The binder covered a mostly helical surface of the protein component of ribonuclease P from Chloroflexota. One helical stretch offered an exposed tryptophan and a leucine among charged and polar side chains, while a second stretch and a nearby loop completed the site. The binder was a 116-residue nanobody, numbered here sequentially along its chain, as is the target. All structures and binding outcomes were computed, and none came from an assay.

Target: MLRPRANAAPRAASDQLEKLARKEDFERVRREGARWRGKYCVLNAARAPAQADEPHGLQTRVGYITTRAIGSAVKRNRARRLLQEAMRHLSDSIAPGWDIVLIAQPSIIAESARMQQVQDDLLWLLNKAHLIRTAPIAK

Starting binder: QVQLVESGGGLVRTGGSLRLSCAASGSSLSPYLTKWYRQAPGLQREWIATILSPDRTDYASSVEGRFTGSRENEETVYLYLNNLEPEDTAVYYCEVFVVGQRRSYWGQGTQVTVSS

A model of the two together, with the target as the first chain:
Amino acid sequence: MLRPRANAAPRAASDQLEKLARKEDFERVRREGARWRGKYCVLNAARAPAQADEPHGLQTRVGYITTRAIGSAVKRNRARRLLQEAMRHLSDSIAPGWDIVLIAQPSIIAESARMQQVQDDLLWLLNKAHLIRTAPIAK
Amino acid sequence: QVQLVESGGGLVRTGGSLRLSCAASGSSLSPYLTKWYRQAPGLQREWIATILSPDRTDYASSVEGRFTGSRENEETVYLYLNNLEPEDTAVYYCEVFVVGQRRSYWGQGTQVTVSS
């Protein structure tokens, strides 16, 4: 027996990142989004589509692209895992309500990037894109 | 708990230089962003610089070319203020955003006064 939640305080609703998986959403972000190029990836971001019946539940979604320019399937899988793990470490700091596509650059493999280096690159890109959640200035 | 200490302000002549320091101490600080702001009397606080790493710095156009930020180590970031002008007179603040804690820490401010 479950009673409906009229308005539970959302979890810090943007603490978790959902997967962006639909081809149409990737194409929309490519078409409409703004892009920032980093050392190991390109960050492409667009505002998430409006959800009129979900005023507090806008989640940021993240999709990952690895192309054949990265290399073999093993190398592409490693690149994707590095980006996913770096984003997981940053997830609490990312603003809600966005669709983000990360495009791995060949350098992530060619330079044997370590997870901390990928994390720093993503943190910088998120900062440039104004996607870092800011704490209130309370003094 | 993170503690943040700013220092390095003072009185200098036009054309002079200062080095501001933002030292953050506490457990599990990495990664974090350091941002510098300044506030002149009667004006709103102005962002002037963001420092993450040696090759990842950004500056407001009003200070680009004259101010340089660098990370000394995991706890300390410097802001070098060069070729100072009277218009640079302000209280300078650092903000440290600690990613793992999802919160910012602010220093108390350090006064920079540039005389003609």

The first step made D58T+F97P+R103I in the binder. D58, in CDR2, had rested on the target's W124 and formed a salt bridge with K128. In CDR3, F97 had lain against target S93 and I132, and R103 had grazed A135. The variant was predicted to stick far worse than the starting design, which was kept. No reliable pose emerged. Losing the salt bridge or forcing proline into the base of CDR3 could each have been responsible.

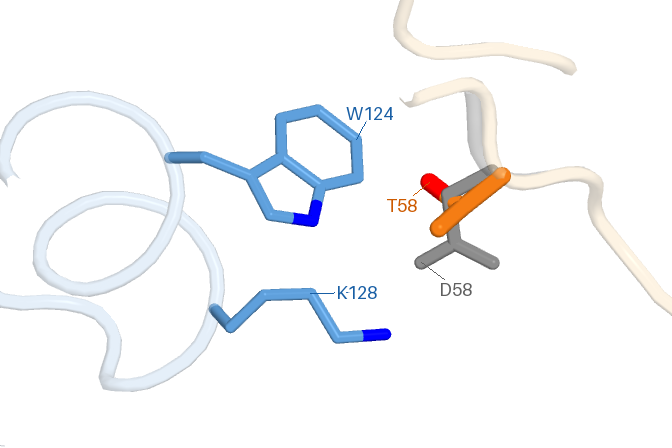
D58T beside target W124 and K128, overlaid on the earlier pose, with the old side chain gray, the new one orange and target residues blue. Each close-up shows one of several predicted models, with close polar atoms joined by dashes; only those that persist from model to model count as bonds in the text.

Next came V99A, in CDR3, where valine had touched target L90 and L123 and hydrogen-bonded to S93 through its backbone. The modelled association was favored over the start, making this the best design so far. Alanine kept the hydrogen bond and L123 but gave up L90, while binder L33 gained contact with W124. The smaller side chain may have let the binder settle differently.

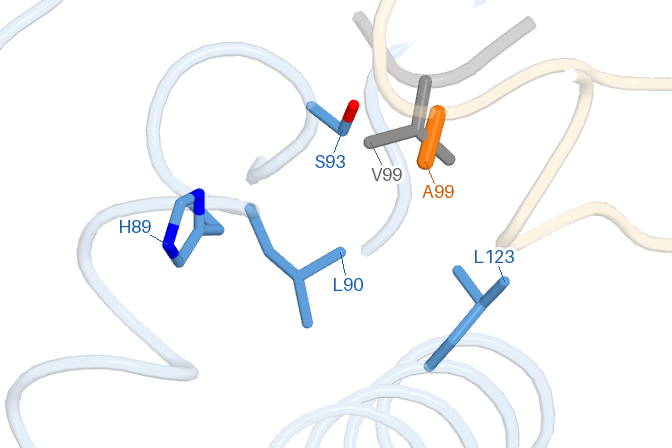
V99A with target H89, L90, S93 and L123.

The third step combined T50Q+L52W+R56W+R102Y. The CDR2 residues T50, L52 and R56 had all met target W124, with L52 also reaching D120 and L123 and R56 pairing with D121. R102, in CDR3, had touched D92 and S93. The predicted hold loosened greatly, and the replacements were dropped. No dependable pose was found, perhaps because the bulkier CDR2 left too little room for W124.

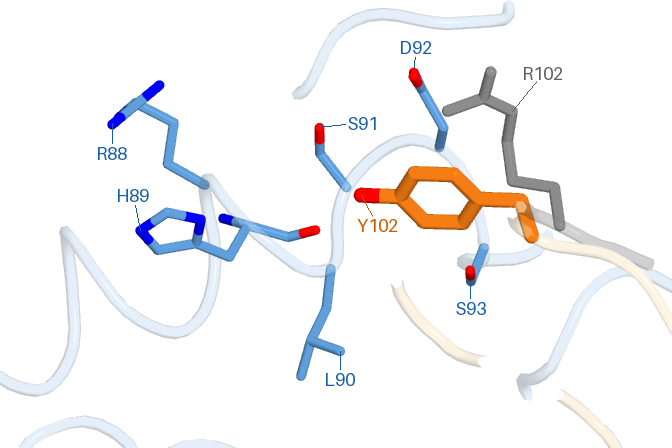
R102Y overlaid on the earlier pose, near target H89, D92 and S93.

The fourth step tried P31L+F97Y+A99V+R102A. P31, in CDR1, had touched target L123, F97 had touched S93 and I132, A99 had met S93 and L123, and R102 had lain against D92 and S93. The binder showed a predicted gain in affinity, and all four replacements were carried forward. L31 stayed on L123, Y97 added hydrogen bonds to S93 and the R133 backbone, V99 regained L90, and A102 touched only D92. Binder R56 also reached D120. Fuller nonpolar packing and the new hydrogen bonds may have helped, but no single replacement could be credited.

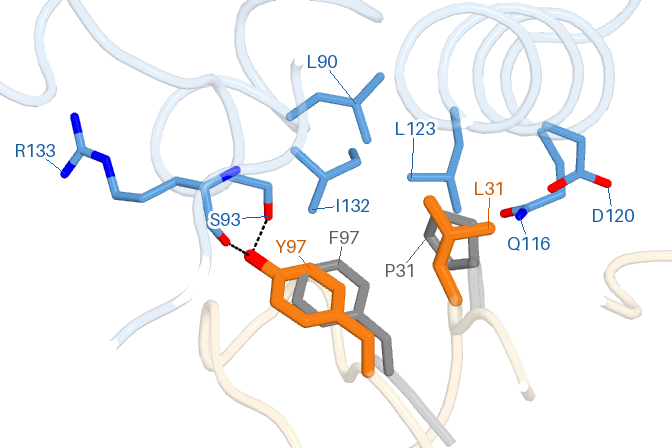
P31L and F97Y with target S93, L123, I132 and R133.

Y32S+Y97F+G100S followed. Y32, in CDR1, had only brushed target L123, and G100, in CDR3, had no steady partner. Y97 had lain on S93 and I132, hydrogen-bonding to S93 and the R133 backbone. This binder was predicted to stick better and became the best design so far. F97 kept the packing without the hydrogen bonds, neither serine gained a contact, and V99 lost its bond to S93, although L31 added Q119. These contacts did not readily explain the gain, but they suggested that the tyrosine hydroxyl was dispensable.

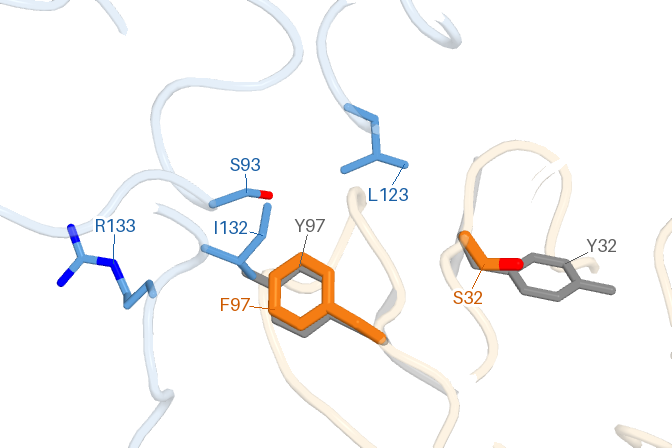
Y97F and Y32S with target S93, L123, I132 and R133.

The sixth step made S32L+S53G+A102R. S32 had skimmed target L123, S53 in CDR2 had no lasting contact, and A102 had touched D92. The computed association was strongly disfavored, and the variant was set aside. R102 formed a salt bridge with D92, while L32 and G53 made no steady contact. The cause may have been an altered shape or flexibility of CDR1 or CDR2.

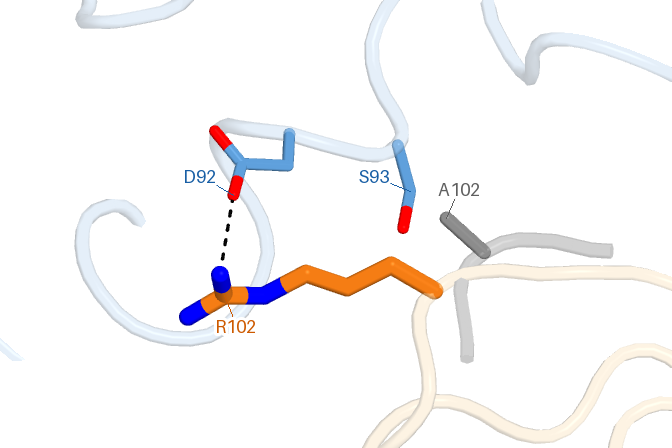
A102R with target D92 and S93.

The seventh step, F97Y+V98I+A102R, stayed within CDR3. F97 had rested on target S93 and I132, V98 had no steady partner, and A102 had met D92. The predicted hold was about unchanged, so the best design so far stood. Y97 hydrogen-bonded to S93, I98 found no partner, and R102 again paired with D92. Exposed polar bonds often gain little because they replace bonds to water. The result also pointed toward S32L or S53G as the source of the previous loss.

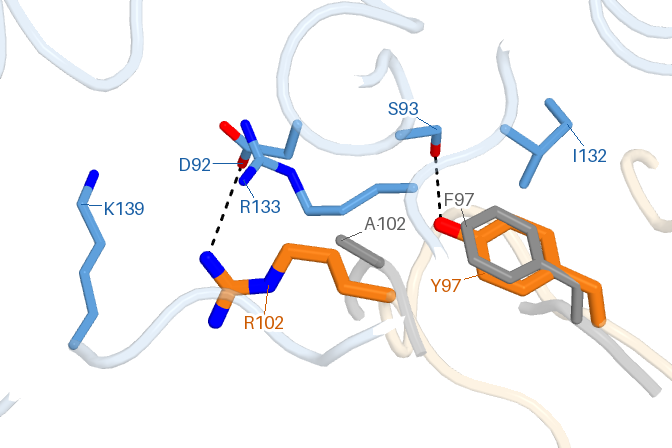
F97Y and A102R with target D92, S93, I132 and R133.

Then came L31N+T50N+D58K. L31 had lain along target Q119, D120 and L123, T50 and D58 had touched W124, and D58 had paired with K128. The binder showed a predicted loss in affinity and was not kept. N31 left L123, instead touching Q116 and hydrogen-bonding to D120, which binder R56 no longer reached. N50 and K58 still met W124, but the K128 salt bridge was gone. Lost nonpolar packing and a positive charge near K128 were both plausible costs.

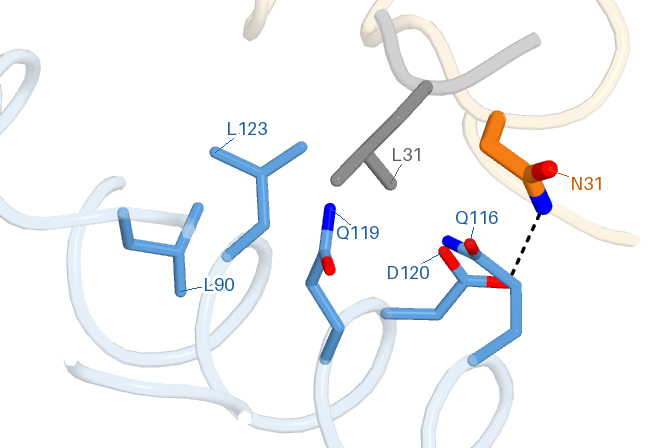
L31N with target Q116, Q119, D120 and L123.

The ninth step introduced L33H+K35R+R103Y. In CDR1, L33 had sat against target W124 and N127, and K35 had hydrogen-bonded to N127, whereas R103 had no steady contact. The variant was predicted to stick far worse and was discarded. It had no trustworthy pose. A polar ring in place of leucine, or the broader tip of arginine, may have fitted poorly around N127.

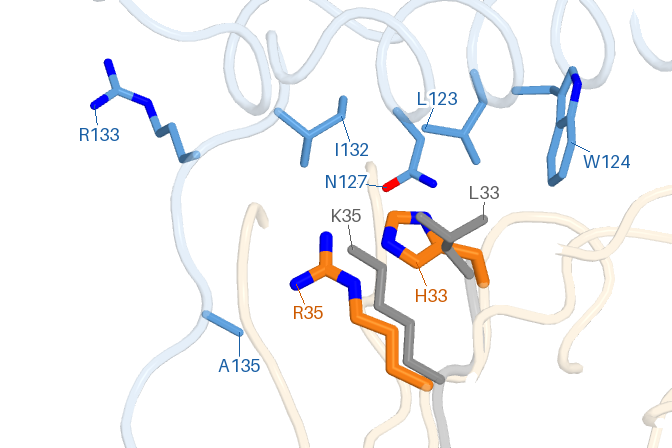
L33H and K35R with target L123, W124 and N127.

The tenth step was L31Q+L52F+T57F+D58M. L31 had covered target Q119, D120 and L123, L52 had met D120 and W124, T57 had grazed W124, and D58 had touched W124 and paired with K128. The modelled association was heavily disfavored, leaving the best design so far in place. The binder could not be placed with confidence. Crowding near W124, a polar residue at 31 and the missing negative charge were all possible causes.

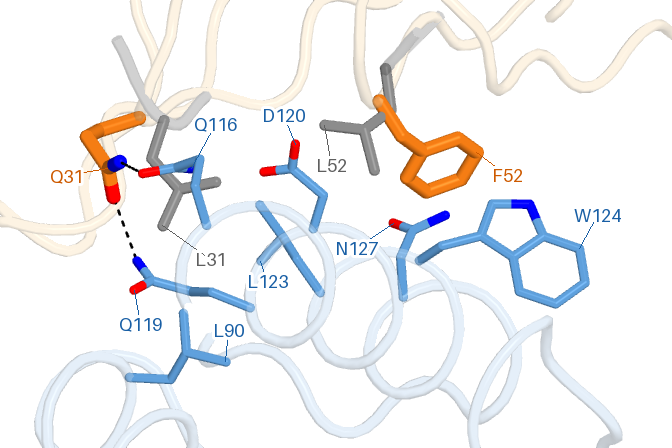
L31Q and L52F with target Q119, D120, L123 and W124.

R56Y was then made alone. The arginine had stretched across target D120, D121 and W124, forming a salt bridge with D121. The computed hold stayed about the same, and arginine was retained. Tyrosine touched the same residues and hydrogen-bonded to D121. This suggested that a positive charge was not required here if the side chain could cover that surface and donate a hydrogen bond.

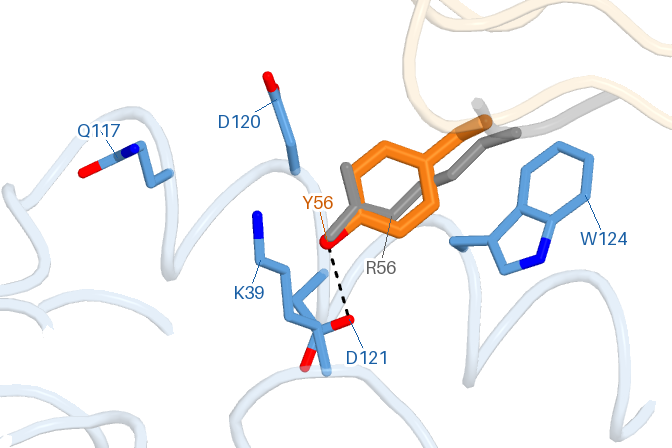
R56Y with target D120, D121 and W124.

The twelfth step joined L31Y+L52Y+R56Y+A102M. L31 had touched target Q119, D120 and L123, L52 and R56 had shared D120 and W124, R56 had paired with D121, and A102 had met D92. Predicted affinity fell sharply, and the variant was dropped. The pose shifted: Y31 moved to Q116 and hydrogen-bonded there, Y52 and Y56 kept only W124, and M102 touched D92 and S93. Since R56Y alone had been tolerated, the rings at 31 and 52 were likelier to have displaced the binder.

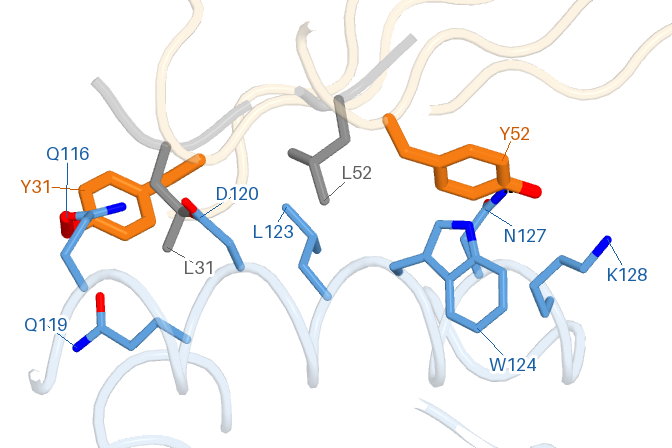
L31Y and L52Y with target Q116, D120, L123 and W124.

Next was L33I+R56I+D58I+F97P. L33 had met target W124 and N127, R56 and D58 had flanked W124 while pairing with D121 and K128, and F97 had lain on S93 and I132. This binder was predicted to stick far worse and was not pursued. No credible pose was obtained. It lacked the side chains for both salt bridges and, like the first variant, carried proline at 97, so the causes could not be separated.

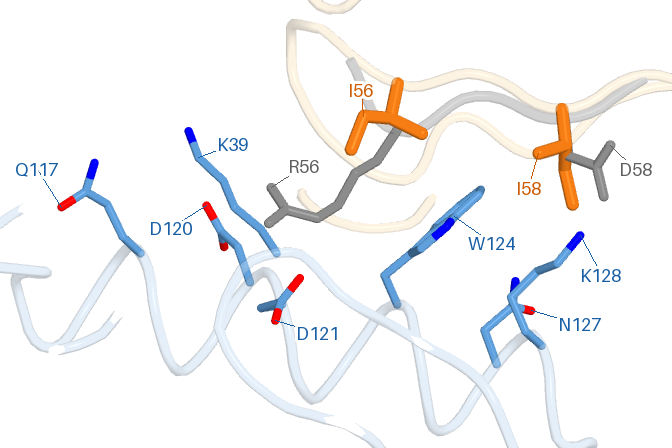
R56I and D58I overlaid on the earlier pose, near target D121, W124 and K128.

The fourteenth step made L33I by itself, where leucine had touched target W124 and N127. The predicted association was on par with the best design so far, and leucine stayed. Isoleucine kept the same partners, presumably because it is equally nonpolar and similar in size. The preceding loss therefore probably arose from the other replacements.

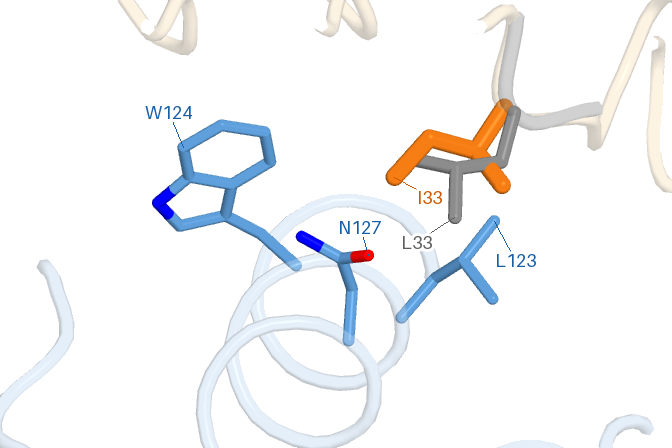
L33I with target L123, W124 and N127.

S32T+F97H+A102Y came next. S32 had brushed target L123, F97 had rested on S93 and I132, and A102 had touched D92. The modelled hold loosened, and the replacements were not kept. Y102 spread across D92, S93 and the stretch from R133 to P136, hydrogen-bonding to R133 and the T134 backbone. However, H97 hydrogen-bonded to S93 without reaching I132, T32 had no steady contact, and binder K35 lost its bond to N127. New contacts at the edge apparently did not repay these more central losses.

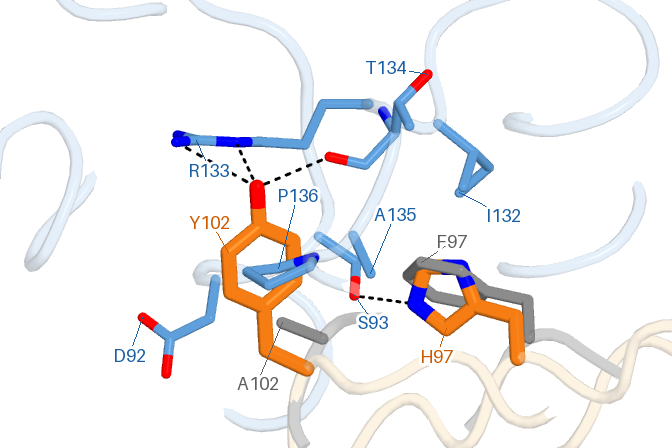
A102Y and F97H with target D92, S93, I132, R133 and T134.

The best design overall came from the fifth step and differed from the start by P31L+Y32S+G100S+R102A. It was predicted to bind far better than the starting binder, with a confidently modelled interface.

Final binder: QVQLVESGGGLVRTGGSLRLSCAASGSSLSLSLTKWYRQAPGLQREWIATILSPDRTDYASSVEGRFTGSRENEETVYLYLNNLEPEDTAVYYCEVFVVSQARSYWGQGTQVTVSS

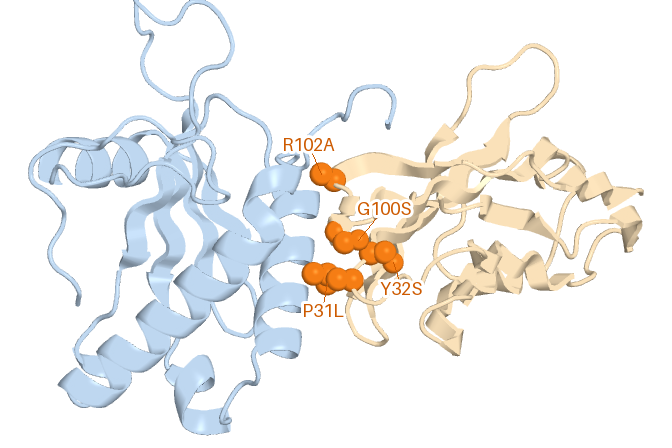
The final complex, with the target pale blue, the binder pale orange and side chains that differ from the start as orange spheres.

For this target, the predictions favored a binder that surrounded W124 with L33, T50, L52, R56 and D58. Position 33 accepted leucine or isoleucine, and 56 accepted arginine or tyrosine facing target D121. The favored designs also kept D58 opposite target K128 and K35 near N127, though neither was tested alone. Leucine at 31 suited target L123, a small nonpolar side chain at 99 suited the L90 and L123 patch, and phenylalanine or tyrosine at 97 covered S93 and I132. Alanine sufficed at 102, and the best design had serine at 32 and 100.

The predictions disfavored variants with aromatic rings at 52, polar or aromatic replacements for L31, proline or histidine at 97, or loss of the aspartate at 58. Those warnings all came from combined replacements, so each remained an inference. Overall, the models favored preserving a snug fit along the W124 helix over adding bulk or extra polar bonds at the rim.